# Minibinder design against a DUF669 domain-containing protein

Target, a DUF669 domain-containing protein: MAISFNYEDLEYITPGVYEAVIQNTSEEFTQGNGTRYMAVSMVIRNDIQQKCQDKKIEYRIWTTSKPETKTIEGYVEYSLALMSKACRLPETINVNSVNELSKLWIGKPVRITVGQREYNGKTYIEISKVEESGIIQVNHKYKSANNNNNTFIPNNNNDNIPF

Starting design, a 93-residue minibinder: SEEATISALARAAQKEIIEMARAPEPQPATLRVTAGGREYEIELKSKGGVIFQSIRNLATGEVRRFYYVKIGDRIRMFDNDPTYEAAEAYLRQ

Predicted structure:
């Protein structure tokens, strides 16, 4: 029996500028203070010669309660606009919600600047800038395709779930 | 708009959803709310690790559903069939 590991999967993304593609978006909130955000999941593209291919990173678009900040459903409008512009979406978008807007970002290429910060002796990797991709043709090959074998799947009853 | 009202109602329940996610045997909850000039019935129920939220417009009978799954220290909201999105989110983490 041979057991194989890929130790590159254990490595963090190093600081730098990368071409990424948006894999998924979800609205989430923390269990502590209930701060709500849009989680934008990205992967470093493997169709472009660059370091950290296939590494995953999350960008968060936060809500705020500050009355002076322009928001849509509580999300900072400037942050939504920057992401939409980075995805090359038009200025006028007909959607029913921020969640629906975020689904239009899925599959779009973006350029990200990844930085590093220290807090309480710990090193954190974060996206400091999201901007329009320089290489808009996407030929990235996704490596996690099988949902049936190794996923936590909630109850899959649809609208007929009893309440 | 009614969509904005429904979204606000869904988000107003975050405290109850957090409590339900922490409870070993969470109890269903139902309440009626008037918002945006309309009357709604909101129901929360937990089954199989998923929290189900149904928002019914009492005048039309139309129902909007949201789903919540605990992922570590955060709760992820879904507004469609959670099977594929929850599975995708788990695999991508």
């Amino acid at each position: 029996m041979a057991i194989s590991f890929n130790y590159e999967d254990l490595e963090y993304i190093t600081p730098g500028v990368y071409e990424a593609v948006i894999q998924n978006t979800s609205e989430e909130f923390t269990q502590g203070n209930g701060t709500r955000y849009m989680a934008v999941s990205m992967v470093i593209r493997n169709d472009i010669q660059q370091k950290c291919q296939d590494k995953k990173i999350e960008y968060r678009i936060w809500t705020t309660s500050k009355p002076e900040t322009k928001t849509i459903e509580g999300y900072v409008e400037y942050s939504l606009a920057l992401m939409s512009k980075a995805c090359r979406l038009p200025e006028t978008i007909n959607v029913n919600s921020v969640n629906e807007l975020s689904k239009l970002w899925i599959g779009k290429p973006v350029r990200i600047t990844v930085g590093q910060r220290e807090y309480n002796g710990k090193t954190y990797i974060e996206i400091s800038k999201v901007e329009e991709s320089g290489i808009i043709q996407v030929n990235h090959k996704y490596k996690s395709a099988n949902n049936n074998n190794n996923t936590f799947i909630p109850n899959n009853n649809n609208d007929n779930i009893p309440f | 708009s009614e969509e904005a009202t429904i979204s606000a109602l869904a988000r107003a329940a975050q405290k109850e959803i957090i409590e339900m996610a922490r409870a070993p045997e969470p109890q269903p909850a139902t309440l009626r709310v008037t918002a945006g000039g309309r009357e709604y019935e909101i129901e929360l129920k937990s089954k199989g690790g998923v929290i189900f939220q149904s928002i019914r417009n009492l005048a039309t009978g139309e129902v909007r559903r949201f789903y919540y799954v605990k992922i570590g220290d955060r709760i992820r909201m879904f507004d469609n069939d959670p099977t594929y999105e929850a599975a995708e989110a788990y695999l991508r983490q």

The site centres on a target strand that carries Ser26, Glu27, Glu28 and Phe29 and leads into a loop at Gln31. Binder strand 5 pairs with it through backbone hydrogen bonds, while helix 1 and strand 4 surround target Phe29. The target's C-terminal tail, which ends at Phe163, lies nearby.

All structures and outcomes here are computed, and none has been checked at the bench.

## Around the paired strands

Gly48Ala + Arg76Lys is a poorer predicted binder than the starting design and is dropped. Binder Gly48, in a loop, only grazes target Pro154. Binder Arg76, on strand 5, hydrogen-bonds to target Ser26 and forms a salt bridge with Glu28. Lysine keeps the charge but may not reach both partners as arginine's broad tip does. The variant has no reliable pose, so either mutation could be responsible.

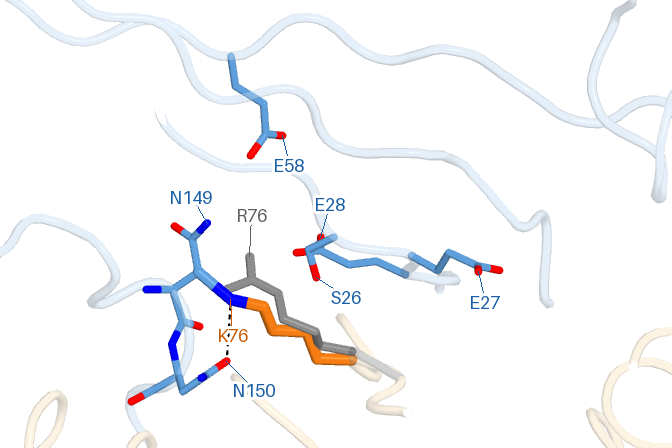
Arg76Lys near target Ser26 and Glu28, with the old side chain in gray, the new one in orange and target residues in blue. In every panel, a dashed line is a polar contact in that particular model; a bond that most other predictions lack is treated as absent in the text.

Tyr68Asn has a strongly negative predicted effect and is discarded. Binder Tyr68, on strand 4, rests against target Phe29, and with asparagine there the binder cannot be placed with confidence. A short polar amide is probably a poor substitute for a ring beside this hydrophobic side chain.

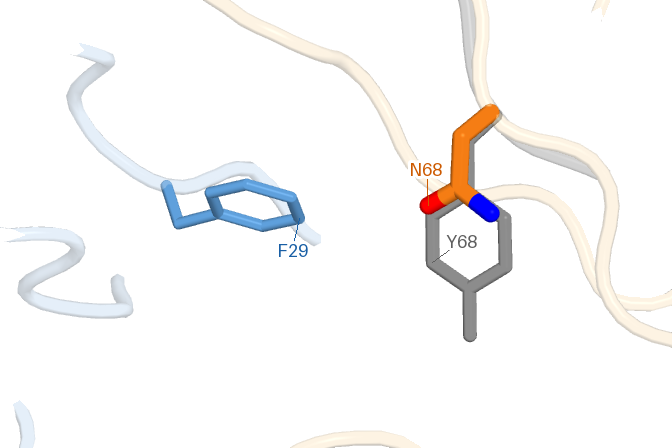
Tyr68Asn beside target Phe29.

Tyr84Ser is predicted to be harmless but brings no gain, so the starting design stays. Neither side chain at this helix 2 position keeps a steady contact with the target. The pose shifts and binder Arg11 loses its salt bridge to target Glu27, which suggests that this pairing is dispensable.

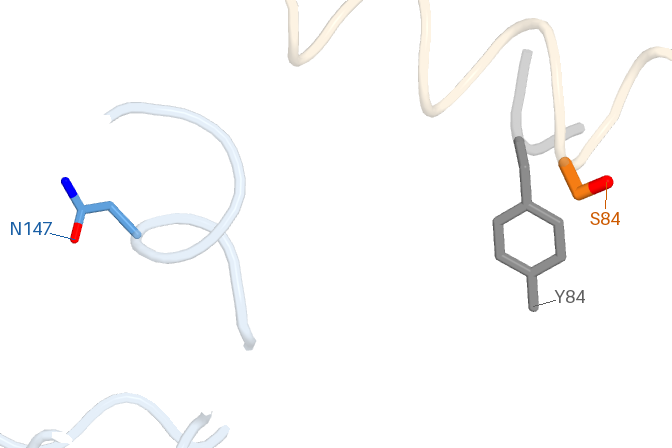
Tyr84Ser with target Asn147.

Arg11Tyr + Met77Arg outperforms the starting design in silico by a wide margin and becomes the best design so far. On helix 1, binder Arg11 forms salt bridges with target Glu27 and Glu73 but sits against the like-charged Arg36. Tyrosine removes that charge and lies against both target Arg36 and Phe29.

On strand 5, binder Arg77 keeps methionine's backbone hydrogen bond and packing with target Glu27 and adds a salt bridge to it. Together the mutations seem to move a positive charge to a better place while covering more of target Phe29, although the shifted pose also brings binder Asp79 near target Glu27. This variant does not separate their contributions.

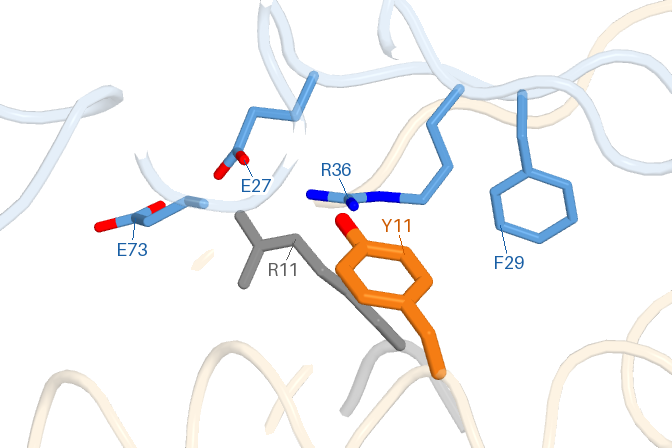
Arg11Tyr among target Glu27, Phe29, Arg36 and Glu73.

## Strand 5 charges and helix 1 packing

Arg74Gln + Arg76Gln is expected to reduce affinity sharply and is not kept. Both binder arginines form salt bridges with target Glu28, and Arg74 also reaches target Glu58. Glutamine can hydrogen-bond but has no charge, and the variant finds no dependable pose. This acidic patch appears to need at least one of the two arginines.

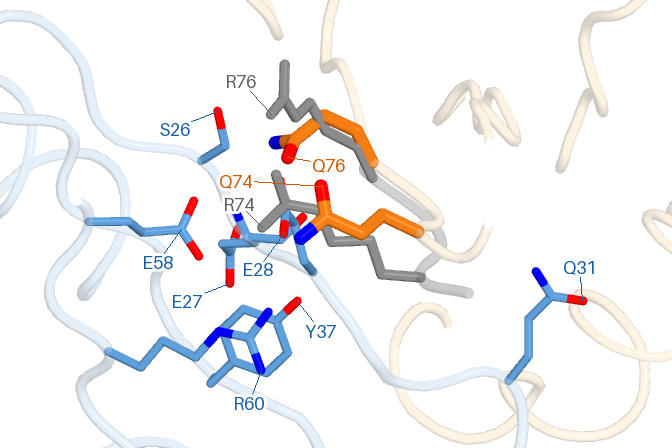
Arg74Gln + Arg76Gln laid onto the earlier design's pose, near target Ser26, Glu28 and Glu58.

Tyr11Gly is predicted to be very harmful, so the tyrosine stays. Glycine gives up the packing against target Phe29 and Arg36. The binder shifts, its Gln14 trading packing on target Gly34 for Arg36 and its Glu43 and Lys45 meeting target Phe163, but these contacts evidently do not compensate. As a single mutation, this points directly to the value of the Tyr11 side chain.

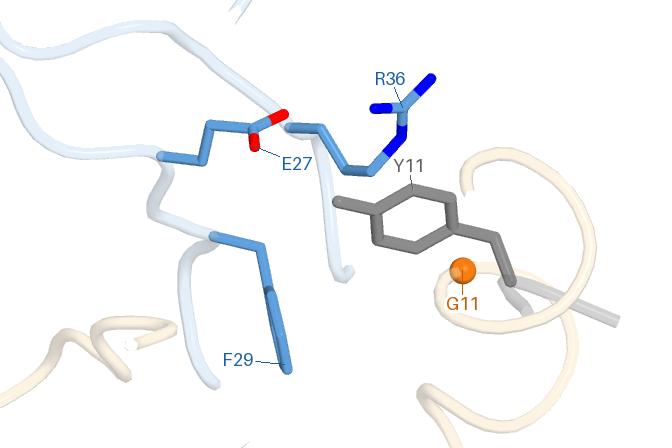
Tyr11Gly with target Glu27, Phe29 and Arg36.

Arg74Tyr underperforms the best design so far in silico and is set aside. The ring still lies against target Glu28, adds a contact with Tyr37 and avoids the like charge of target Arg60. However, the salt bridges to target Glu28 and Glu58 are gone, and they seem to be worth more than the new packing.

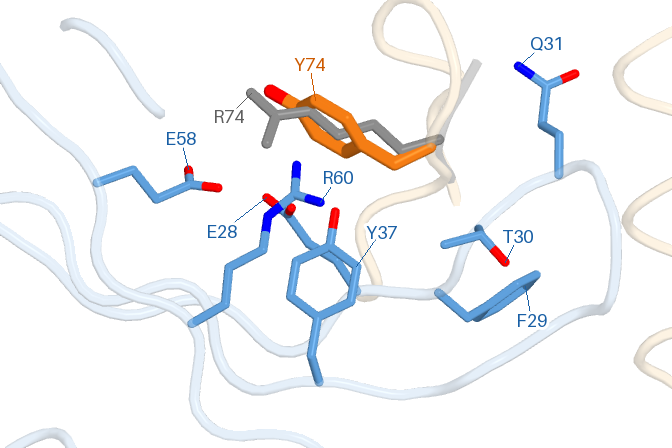
Arg74Tyr among target Glu28, Tyr37, Glu58 and Arg60.

## The start of helix 2 and the central contacts

Pro82Glu is predicted to be neutral and is not carried forward. The proline, in the binder loop before helix 2, only brushes target Phe152. Glutamate forms a salt bridge with target Lys103 in a shifted pose. A charge pair at the rim may gain little over leaving both groups in water.

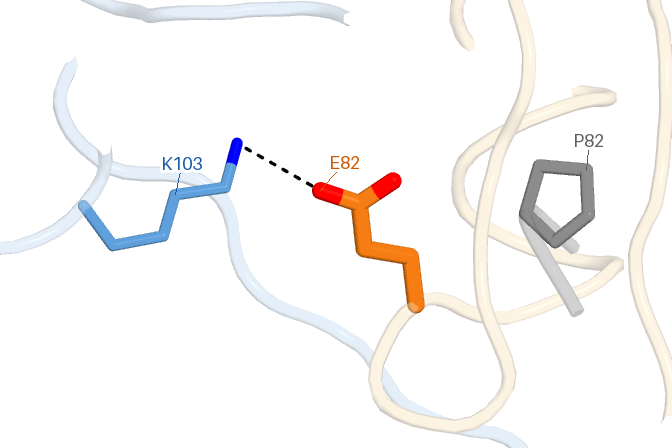
Pro82Glu and target Lys103, with the old binder laid onto the new pose.

Arg77Tyr + Pro82Phe + Thr83Ser gives a far poorer predicted binder and is dropped. No trustworthy pose emerges. Binder Pro82 and Thr83 make only glancing contact with the target tail, so losing the salt bridge from binder Arg77 to target Glu27 is a plausible cause, though the three mutations are not separated.

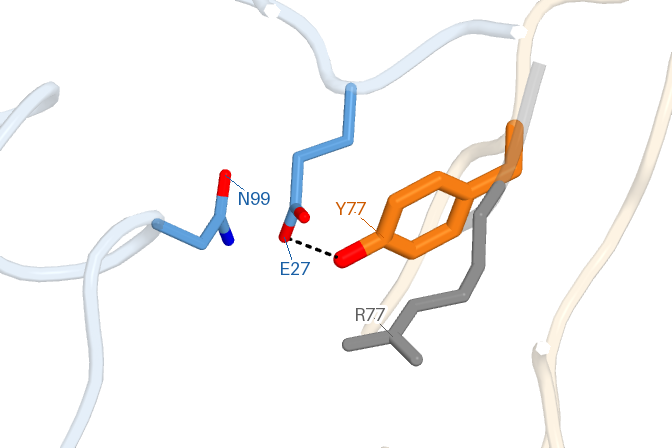
Arg77Tyr near target Glu27 and Asn99.

For Phe52Leu + Thr83Leu the predicted effect is negative, and the best design so far is unchanged. Binder position 52, on strand 3, has no steady target contact before or after, and Leu83 loses threonine's faint touch on target Phe152 and Pro154. As the pose shifts, binder Val69 meets target Phe163, while binder Asp79 loses its hydrogen bond to target Asn99. The cost may therefore be indirect.

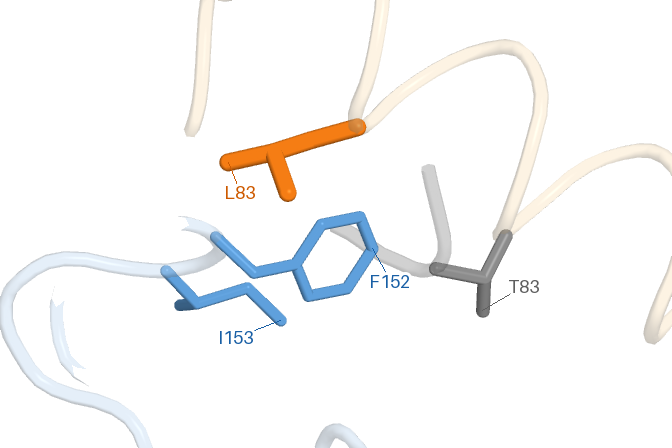
Thr83Leu near target Phe152 and Ile153, with the old binder laid onto the new pose.

Tyr11Phe + Thr83Asn greatly underperforms in silico and is discarded. Binder Phe11 still lies against target Phe29 and Arg36, and binder Asn83 gains a contact with target Ile153. The pose moves, rearranging some helix 1 contacts, but these changes do not explain so large a drop. The tyrosine hydroxyl may matter, or asparagine may be unsuitable at position 83.

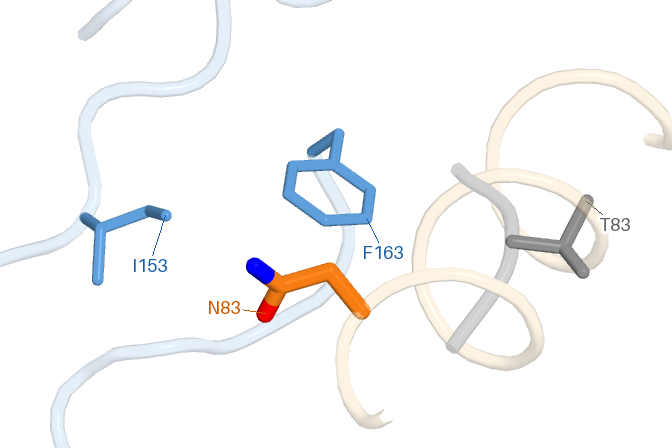
Thr83Asn near target Ile153 and Phe163, with the old binder laid onto the new pose.

## Strand 5 and the cluster around target Phe29

Ile75Glu + Arg76Leu + Phe78Gln is predicted to be highly harmful and is not kept. Binder Ile75 pairs its backbone with target Phe29 and packs against Phe29 and Gln31, so glutamate would put a charge beside a hydrophobic ring. Leucine at 76 cannot keep the salt bridge to target Glu28, while binder Phe78 has no steady contact to lose. The first two mutations are the likelier causes, but there is no reliable pose to check.

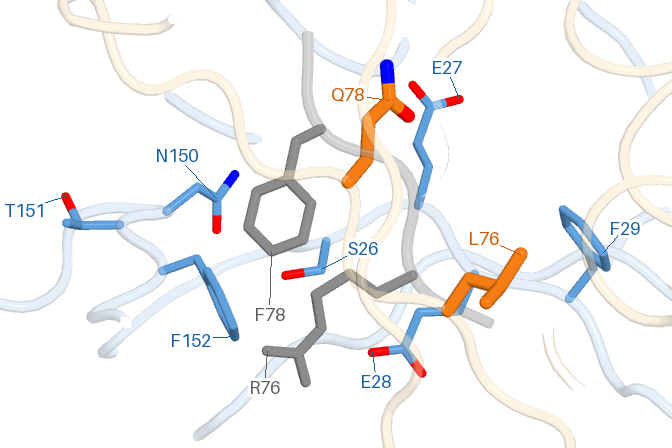
Arg76Leu + Phe78Gln laid onto the earlier design's pose, near target Ser26, Glu28 and Phe152.

With Tyr11Leu + Arg76Tyr + Phe78Thr, predicted affinity falls steeply, and the variant is dropped. Its placement on the target is uncertain. It gives up the binder ring that lies against target Phe29 and Arg36, along with a salt bridge to target Glu28. Replacing binder Phe78 could also disturb the binder's own packing, so no single cause can be assigned.

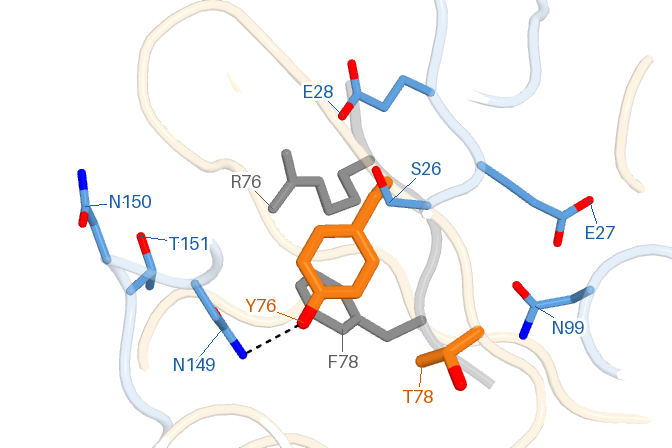
Arg76Tyr + Phe78Thr near target Ser26, Glu27, Glu28 and Asn99.

Ile17Leu + Tyr68Ala + Arg77Lys is a much poorer predicted binder and is set aside. Binder Ile17 and Tyr68 both touch target Phe29, binder Arg77 pairs with target Glu27, and the variant yields no convincing pose. Two of the mutations are conservative, whereas alanine removes a whole ring. That loss fits the Tyr68Asn result, although the other two may contribute.

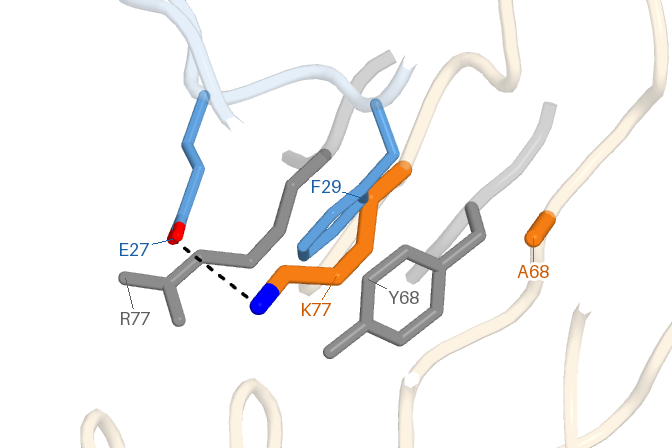
Tyr68Ala + Arg77Lys with target Glu27 and Phe29.

## The target's tail and Gln31 loop

Ala86Arg is expected to enhance affinity and joins the best design so far. On binder helix 2, alanine scarcely reaches target Phe152. The longer arginine lies along target Ile153, Pro154 and Asn155 and hydrogen-bonds to the Pro154 backbone, so reach and hydrogen bonding probably account for the gain. In the shifted pose, binder Arg77 loses its packing on target Glu27 but keeps the salt bridge.

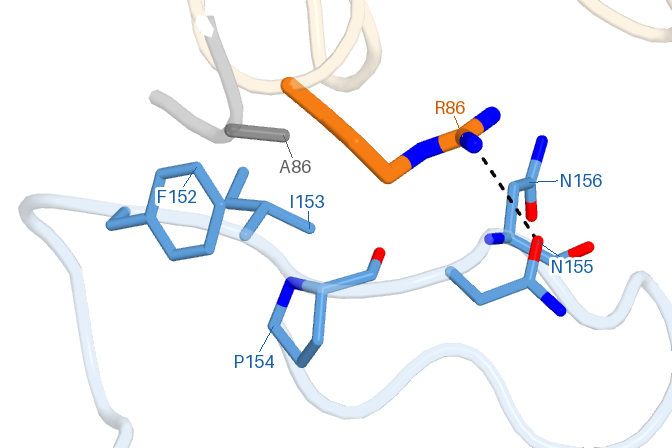
Ala86Arg beside target Phe152 to Asn156, with the old binder laid onto the new pose.

Ile18Asn has a negative predicted effect and is not adopted. On helix 1, binder Ile18 touches target Phe29 and Gln31. Asparagine keeps the Gln31 contact and hydrogen-bonds to target Asn33 and the Gly32 backbone, but leaves Phe29. The pose shifts, bringing binder Ser7 and Ala8 to target Glu73 while binder Arg22 and Gly72 lose their hydrogen bonds to target Gln31. The new polar contacts apparently cannot replace the hydrophobic packing and the original hold on the loop.

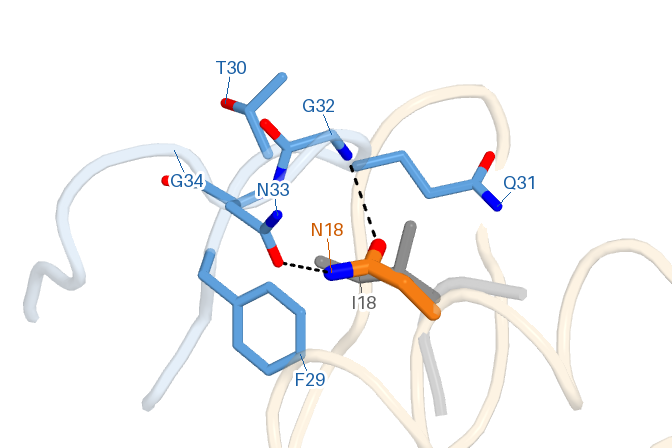
Ile18Asn with target Phe29, Gln31, Gly32 and Asn33.

Phe78Asn + Pro82Tyr + Arg86Asp underperforms in silico and is dropped. Binder position 78 has no steady contact either way, and binder Tyr82 gains one with target Phe163 as the pose moves. Aspartate at 86 loses arginine's packing and hydrogen bond along the tail and only skims target Phe152. Undoing the Ala86Arg gain is a likely explanation, though it is not isolated here.

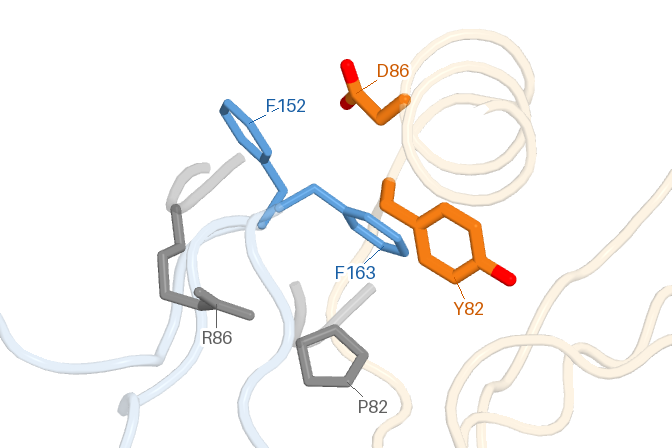
Pro82Tyr + Arg86Asp near target Phe152 and Phe163, with the old binder laid onto the new pose.

Phe52Leu + Tyr67Phe + Thr83Leu is predicted to be helpful, and all three mutations are kept. On strand 4, binder Tyr67 has no steady target contact, whereas Phe67 packs against target Phe163. Binder Leu83 lightly touches the same ring, and Leu52 makes no lasting contact. In the new pose, binder Val50 meets target Pro162 and Phe163, binder Ile71 meets target Asn160, and binder Arg86 stops packing on target Pro154.

A more hydrophobic surface seems to suit the end of the tail. The two leucines were unfavorable earlier, which makes Tyr67Phe a tempting explanation. However, that earlier variant also lacked Arg86, so the credit stays with the combination.

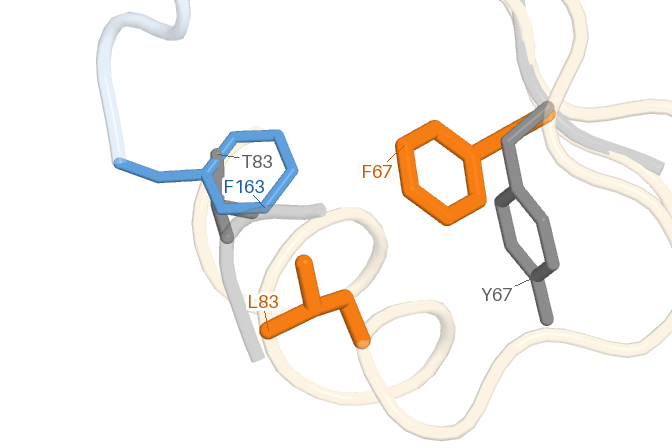
Tyr67Phe + Thr83Leu beside target Phe163, with the old binder laid onto the new pose.

## The whole interface

The best design overall carries Arg11Tyr + Phe52Leu + Tyr67Phe + Met77Arg + Thr83Leu + Ala86Arg and is a far better predicted binder than the starting design.

Final sequence: SEEATISALAYAAQKEIIEMARAPEPQPATLRVTAGGREYEIELKSKGGVILQSIRNLATGEVRRFFYVKIGDRIRRFDNDPLYERAEAYLRQ

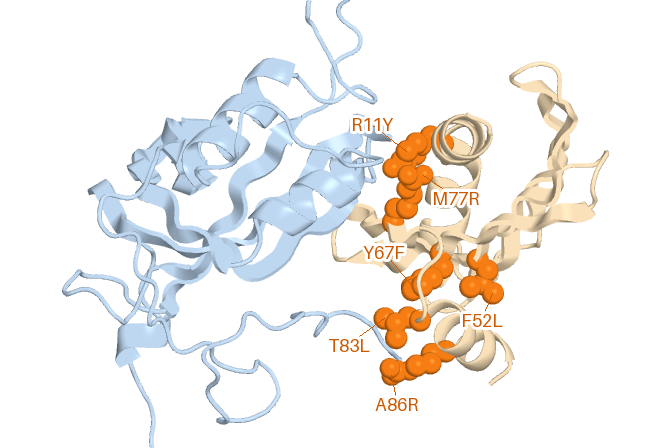
The final complex, with the target in pale blue, the binder in pale orange and side chains that differ from the start as orange spheres.

The predictions favor a binder that pairs its backbone with target Glu27, Phe29 and Gln31 and surrounds Phe29 with aromatic and aliphatic side chains, here Tyr11, Ile17, Ile18, Tyr68 and Ile75. Along binder strand 5 they favor arginines at 74, 76 and 77, facing target Glu27, Glu28 and Glu58.

For the target's tail, they favor a long hydrogen-bond donor at binder position 86 and a hydrophobic surface nearby. In the final model, binder Val50, Phe67, Arg86, Ala87 and Tyr90 gather around target Phe163. Tail contacts change from variant to variant, so their details are less certain.

The changes to avoid, on these predictions, are small or polar replacements around target Phe29 and loss of positive charge on strand 5. An extra hydrogen bond or salt bridge at the rim is not in itself expected to improve binding, least of all when it costs central packing.